User: The target is small ribosomal subunit protein bS6 from Candidatus Desantisbacteria.

Target sequence: MLRNYECVLVLDVVATDEEKEGIIQKIKEMLIQNQGEIEKVEEWGKRALAYSIKKKNEGNYLWLALKGNPELVKDMESYLKLNERILRHLILTRKVPAKIKIQKVKPKEMSANEQR

Starting minibinder sequence: GEEELEEIKRQFLIMMANLGNAKDPEVEKLVKDYIYEVKSLDKKDVKKARKAFKKFYKKIKKLLNQ

The predicted pose of the binder on its target:
């Protein structure tokens, strides 16, 4: 049974574009193993932190809309905890999206844009 | 409009990610109060949603600056 997730990643601002893309690619690999996909990636940019994390006052924020099996969360937690460039992560479980008649846009086209 | 509601949600998620594993009872209460207030609002009432988030944000900042 596939579920929808939202994931917020707070990256160390020293993380390079290559490191950021590597993180996204690793998440794509975990999604394939969990019958899922990235529906959308939004870069929310550099922002001040509510409180310091390891003496850092800012982070670079990514938001991802994901679809996958419930075990996806376990795989992601294991990976995200070990990545030194990820200061914080938040994963929220959501119910299956409402029927398409409201949005009229298929999520899969947005995922294709992220493949470059 | 809907774009502003999405920004308010975005700012809330940013704050939640910042708080991480904080197990401060006062922080947990403020988060719970905010979520409860937003759930009781008309989902298209941008002005009330904005006011609720600003109140929440101000209270969180006050706690963190103490």

Reply: All structures here are computer models, and every effect on binding is predicted from them rather than measured.

User: What does Ile14Tyr+Met15Leu do to the binder?

Reply: Predicted binding is reduced. These neighbors in the first helix become a larger aromatic and a branched aliphatic residue. Neither the starting design nor the mutant docks reliably, so contacts cannot explain the difference. The starting design remains the current lead.

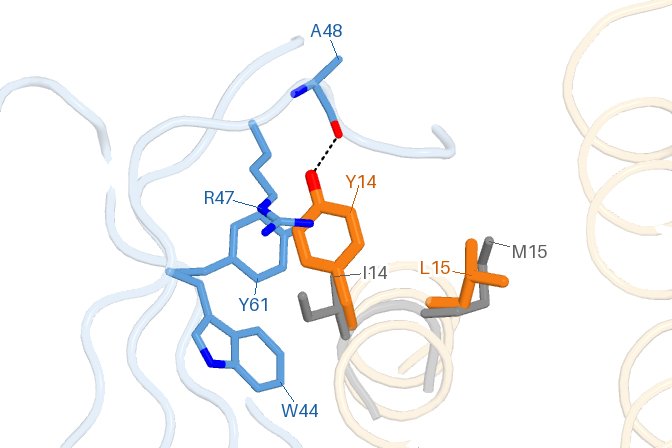
Ile14Tyr+Met15Leu near target Trp44, Arg47 and Tyr61, with the old binder overlaid on the new pose; old side chains are gray, new ones orange and target residues blue. Here and below, any dashes link polar atoms that lie close in one sampled model; the text counts only contacts that most of the models share.

User: And Arg10Met?

Reply: It is computed to be unfavorable and is dropped. The first helix loses a positive charge, but with the binder's placement still uncertain, no particular interaction can be blamed.

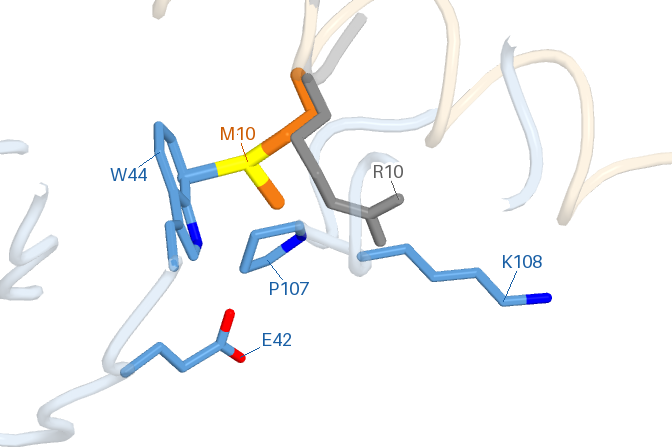
Arg10Met near target Glu42 and Trp44, with the old binder overlaid on the new pose.

User: How about Lys9Arg?

Reply: Predicted binding is improved, making this mutant the current lead. The binder now docks in a defined way, with Arg9 in the first helix forming a salt bridge to Glu6 on a target strand, despite the like charge of target Arg94 nearby. Both side chains are positive, so arginine's longer reach and broader hydrogen-bonding group may be what helps.

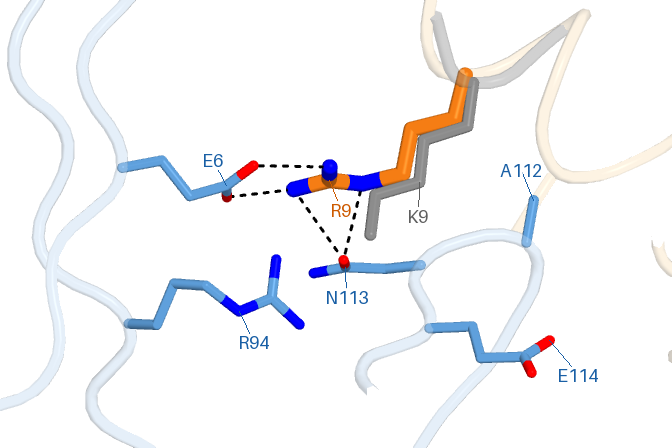
Lys9Arg near target Glu6 and Arg94, with the old binder overlaid on the new pose.

User: What happens with Gln11Asn+Ala17Leu?

Reply: The pair is predicted to be deleterious, and the docking becomes uncertain. In the current lead's first helix, Gln11 grazes target Arg47 and Ala17 rests against target Val8. Leucine may be too big for that spot, or asparagine too short or too poor a helix former; the two effects cannot be separated.

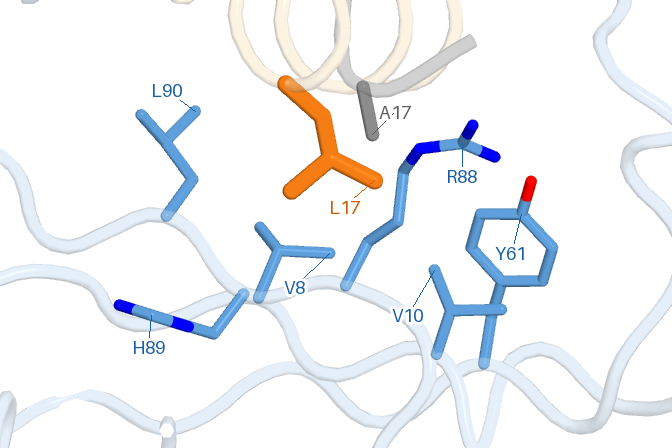
Ala17Leu with target Val8, Val10 and Leu90.

User: What about Gly20Trp?

Reply: Predicted binding is essentially unchanged, so the current lead stays. Gly20, at the end of the first helix, only brushes target Arg88. Trp20 makes a backbone hydrogen bond to that residue and lies against target Leu90. As the binder moves, its Ile14 gains a backbone hydrogen bond to target Tyr61, but its Asn18 loses packing against target Ala50. The gains and the loss may cancel.

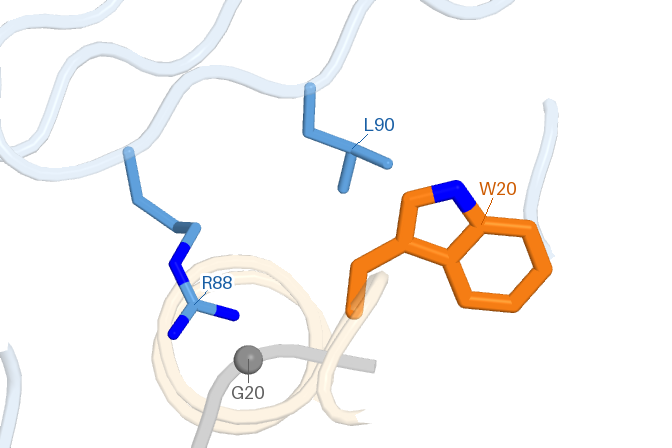
Gly20Trp with target Arg88 and Leu90.

User: How does Arg10Val+Lys39Tyr fare?

Reply: Predicted binding is sharply reduced, and no dependable docking remains. In the current lead, Arg10 forms a salt bridge with target Glu42 and leans on target Trp44, while Lys39, in the second helix, makes no lasting contact. Losing the salt bridge could matter, but so could the effect of Tyr39 on the binder itself.

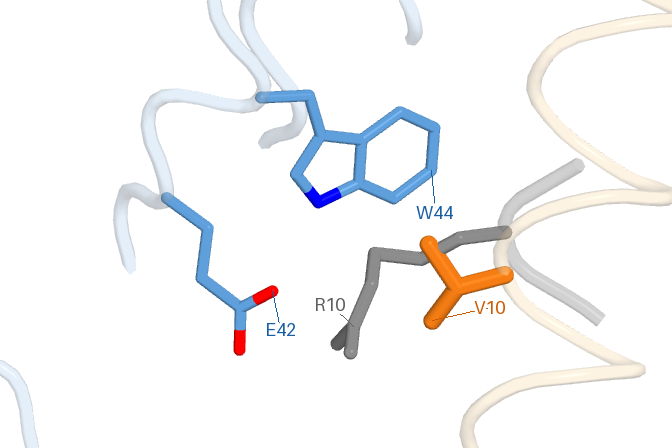
Arg10Val with target Glu42 and Trp44.

User: And Arg10Asn+Val38Gly?

Reply: This mutant is computed to be unfavorable, again without a settled placement. Asparagine has neither arginine's charge for target Glu42 nor its long stem for target Trp44. Val38 has no regular contact with the target, but glycine there could loosen the second helix. Either mutation may be responsible, and neither is kept.

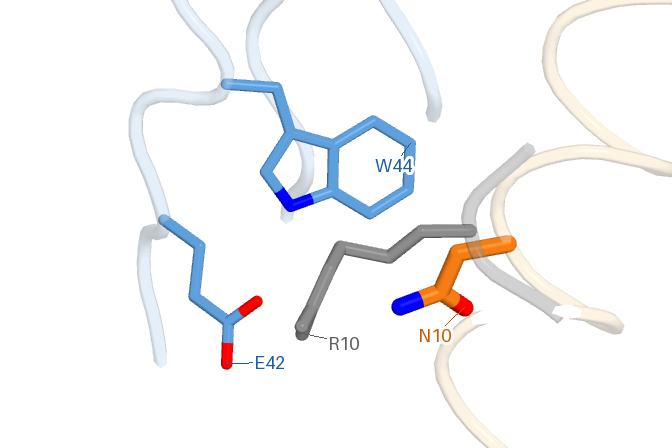
Arg10Asn, overlaid on the earlier design's pose, with target Glu42 and Trp44.

User: What does Gln11Glu+Ala22Leu do?

Reply: It is predicted to be beneficial and becomes the current lead. Where Gln11 only grazed target Arg47, Glu11 forms a salt bridge. In the loop after the first helix, Leu22 reaches the ring of target Tyr51, whereas alanine made no lasting contact. The binder also repositions, easing Arg9 away from target Arg94 and giving up Asn18's packing against target Ala50. Both new side chains suit their partners, so the credit cannot be divided.

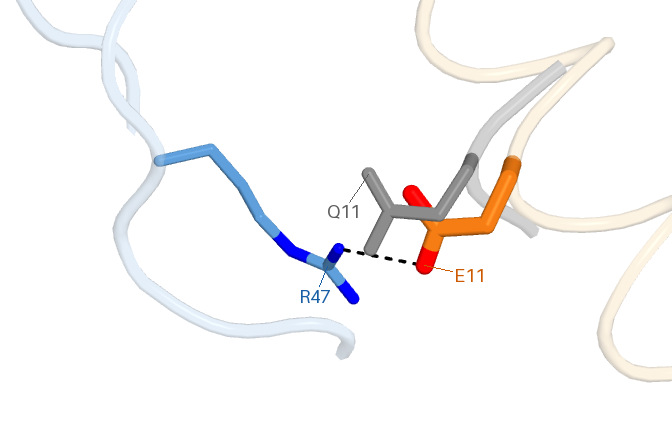
Gln11Glu with target Arg47.

User: How about Leu19Pro?

Reply: It is computed to be strongly unfavorable, leaving the docking unresolved. Leu19 has only glancing contact with target Tyr51 and Arg88, so the likelier cause is the backbone. Proline cannot donate a helical hydrogen bond and may distort the end of the first helix, right beside the interface.

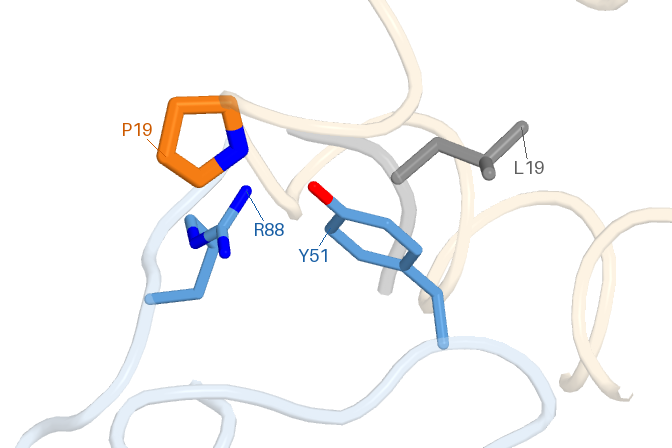
Leu19Pro, overlaid on the earlier design's pose, with target Tyr51 and Arg88.

User: What comes of Arg9Lys+Asn18Asp?

Reply: The combination is predicted to be neutral and is not adopted. Lys9 keeps the salt bridge to target Glu6, so lysine can serve in this background. Asn18, in the first helix, touches Leu49 and Tyr51 in a target loop and hydrogen bonds to the backbone of Ala50 and Tyr51. In a shifted arrangement, Asp18 keeps Leu49 and the Ala50 bond, but trades Tyr51 for hydrogen bonds to target Tyr61 and Arg88. Binder Leu64 also meets target Ala50, and binder Arg10 moves clear of the like-charged target Arg47, all for no net gain.

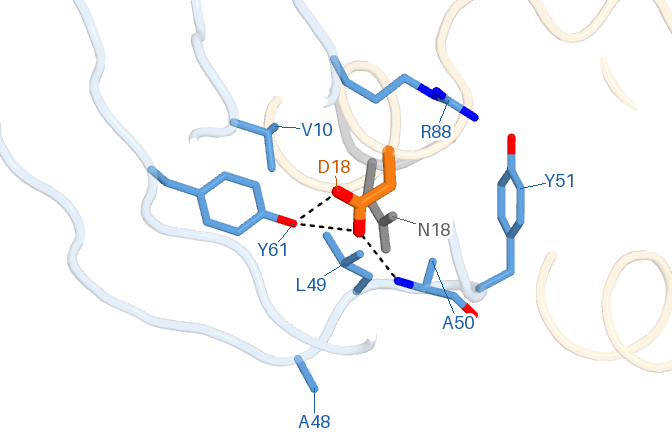
Asn18Asp with target Leu49, Ala50, Tyr51, Tyr61 and Arg88.

User: And Arg10Val+Gly20Ala?

Reply: Predicted binding is improved, and both mutations enter the current lead. By this stage binder Arg10 has no salt bridge to target Glu42 and sits close to target Arg47. Valine keeps the contact with target Trp44 without that repulsion. With the binder resettled, Ala20 skims target His89 instead of Arg88, and it may steady the helix better than glycine. Either could help. Valine at position 10 is evidently acceptable here, so its earlier showing may reflect Lys39Tyr or the different docking.

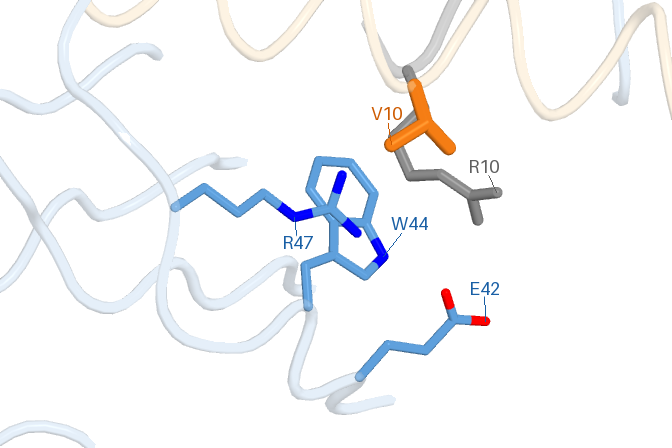
Arg10Val with target Glu42, Trp44 and Arg47.

User: What is the effect of Ile35Tyr?

Reply: Predicted binding is greatly reduced. Neither side chain at this second-helix position has a persistent target contact, yet the binder moves, bringing its Met16 against target Leu90. The contacts do not explain the loss; the bulkier tyrosine may disturb how the binder's helices fit together.

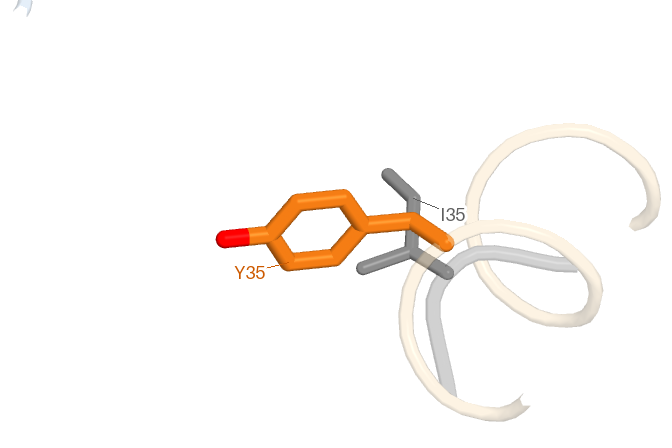
Ile35Tyr, with the old binder overlaid on the new pose and no target residue close enough to draw.

User: How does Asn18Tyr+Lys39Ile do?

Reply: It is predicted to be highly deleterious, with no reliable docking. In the current lead, Asn18 nestles against target Leu49 and Ala50 and hydrogen bonds to target Ala50, Tyr51, Tyr61 and Arg88. A large, rigid ring may not fit that space. However, both mutants that replace the binder's Lys39 fare badly, so that mutation cannot be excused, even though Lys39 has no stable contact with the target.

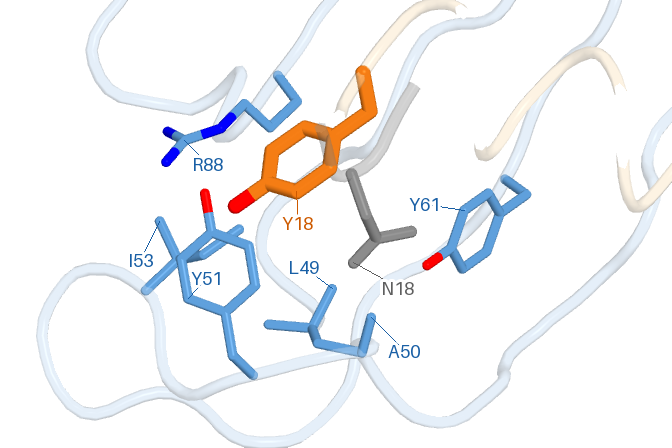
Asn18Tyr, overlaid on the earlier design's pose, with target Leu49, Ala50, Tyr51, Tyr61 and Arg88.

User: What about Val10Met+Leu64Phe?

Reply: Predicted binding is about the same, and the current lead stands. Met10 lies against target Trp44 as valine does. In the third helix, Leu64 touches target Ala50 and Tyr51, while Phe64, after the binder adjusts, keeps only Tyr51. The extra bulk brings no evident benefit.

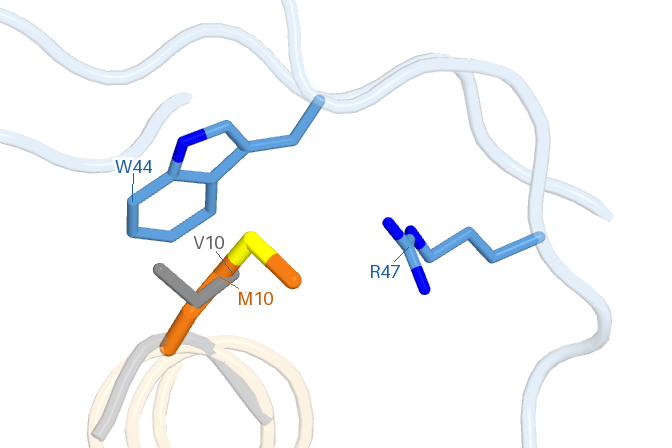
Val10Met with target Trp44 and Arg47, with the old binder overlaid on the new pose.

User: And Arg9Asp+Glu28Met?

Reply: This pair is computed to be very unfavorable, and the binder no longer finds a clear position. Aspartate puts a negative charge where Arg9 paired with the negative target Glu6, probably turning attraction into repulsion. Glu28, in the second helix, has no consistent target contact, although its replacement could contribute too.

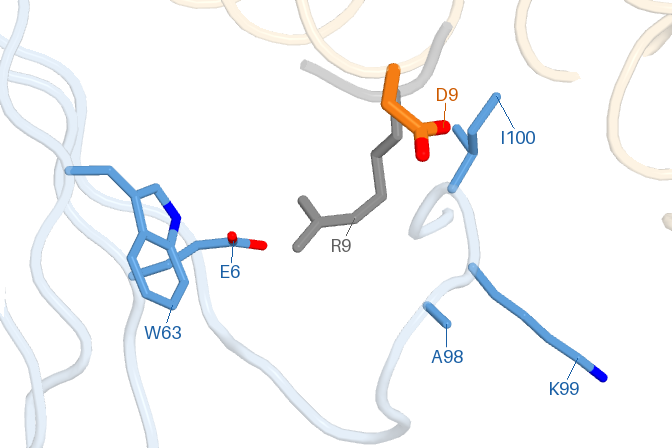
Arg9Asp, overlaid on the earlier design's pose, with target Glu6 and Trp63.

User: What does Val10Arg+Asn18Met give?

Reply: Predicted binding is improved, and this mutant takes over as the current lead. The restored Arg10 rests on target Trp44, as valine did. Met18 gives up much of asparagine's hydrogen bonding, keeping a backbone bond to target Tyr51, but extends its packing from target Leu49 and Ala50 to target Val10, Tyr51, Ile53 and Arg88. The binder shifts, and its Asn21 gains a hydrogen bond to target Tyr51. A flexible, nonpolar chain appears to suit this largely hydrophobic pocket, though methionine is not tested alone.

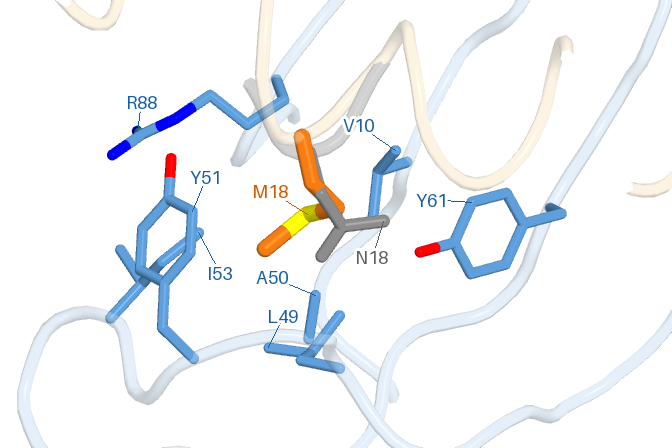
Asn18Met with target Val10, Leu49, Ala50, Tyr51, Ile53 and Arg88.

User: How about Phe12Tyr?

Reply: It is predicted to be neutral and is not carried forward. Although position 12 lies in the first helix, neither ring engages the target, and the added hydroxyl finds no partner there.

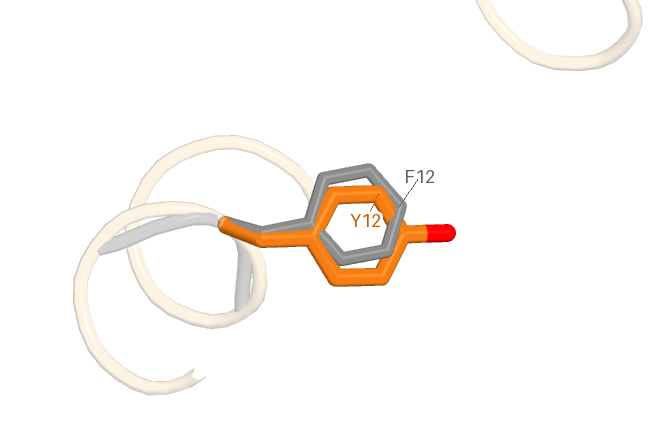
Phe12Tyr, with no target residue close enough to draw.

User: What happens with Met18Asp+Ile60Val?

Reply: Predicted binding is reduced. Asp18 hydrogen bonds to target Ala50, Tyr51, Tyr61 and Arg88, but loses methionine's reach to target Val10 and Ile53. As the binder moves, its Leu19 meets target Tyr51 and its Lys61 bonds to the backbone of target Ala50, while its Asn21 loses the bond to Tyr51. Position 60, in the third helix, stays out of contact. Valine there may play a part, but the result fits a pocket that favors nonpolar filling over added hydrogen bonds.

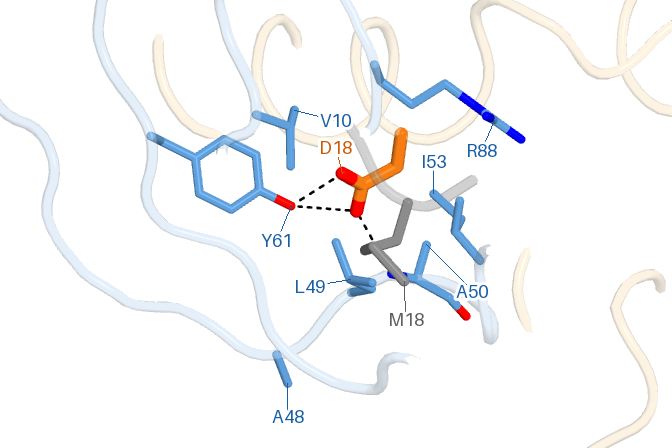
Met18Asp with target Val10, Leu49, Ala50, Ile53, Tyr61 and Arg88.

User: And Leu22Ala+Val46Ile?

Reply: These mutations are predicted to be strongly deleterious. Leu22 sits against target Tyr51, whereas Ala22 only skims it and target Arg88. Binder Met18 and Asn21 lose their hydrogen bonds to Tyr51, and binder Met15 leaves target Ala50. New contacts from binder Ala17, Met18 and Leu19 to target Leu90, Arg88 and Tyr51, respectively, do not compensate. Leucine probably helps secure this target loop, although Ile46, out of contact in the third helix, could share the blame.

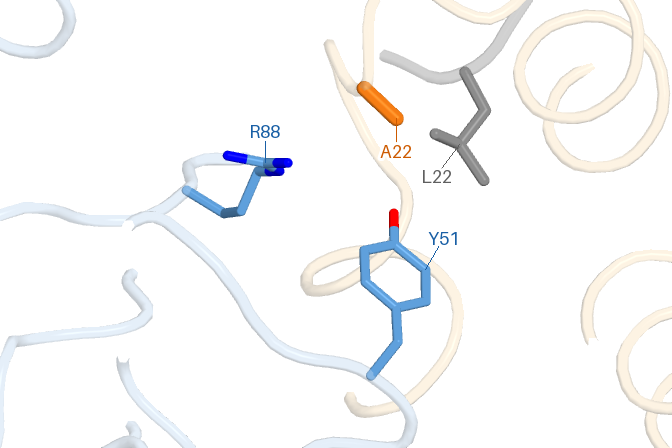
Leu22Ala with target Tyr51 and Arg88.

User: Which design is best overall, and what does this target want from a binder?

Reply: The best is the lead produced by Val10Arg+Asn18Met. Relative to the start it carries Lys9Arg+Gln11Glu+Asn18Met+Gly20Ala+Ala22Leu, with position 10 back at arginine. Its predicted binding is greatly improved, and its interface is modelled with confidence.

Final sequence: GEEELEEIRREFLIMMAMLANLKDPEVEKLVKDYIYEVKSLDKKDVKKARKAFKKFYKKIKKLLNQ

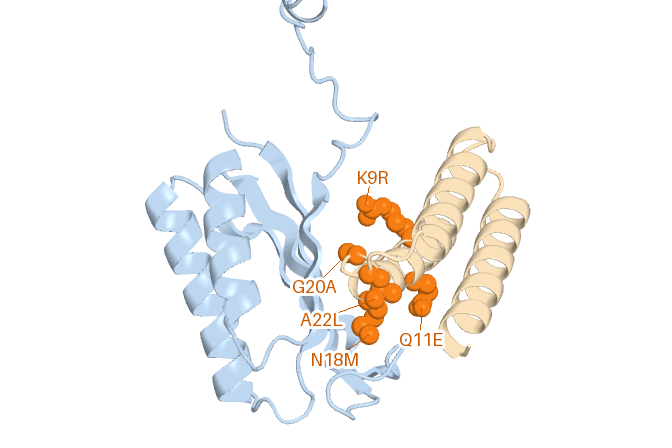
The final complex, with the target pale blue, the binder pale orange and side chains that differ from the start as orange spheres.

The predictions favor a binder whose first helix lies across the target's strands with matched charges: a positive side chain at position 9 for target Glu6, and glutamate at 11 for target Arg47. Binder positions 10, 13 and 14 cover target Trp44, with Ile14 also reaching target Arg47 and Tyr61. Position 10 accepts arginine, valine or methionine in suitable backgrounds, each offering nonpolar surface. A small alanine at 17 fits against target Val8.

Around the target loop from Leu49 to Ile53, they favor nonpolar side chains: methionine at binder position 18 to fill the pocket, leucine at 22 against Tyr51, and Met15 and Leu64 against Ala50. Binder Asn21 adds hydrogen bonds to target Tyr51 and Arg88.

They disfavor proline at binder position 19 and tyrosine at 35. On the less certain evidence of paired mutations, they also argue against a negative charge at 9, a larger residue at 17, tyrosine at 18 or aspartate in place of its methionine, shrinking Leu22, and replacing Lys39.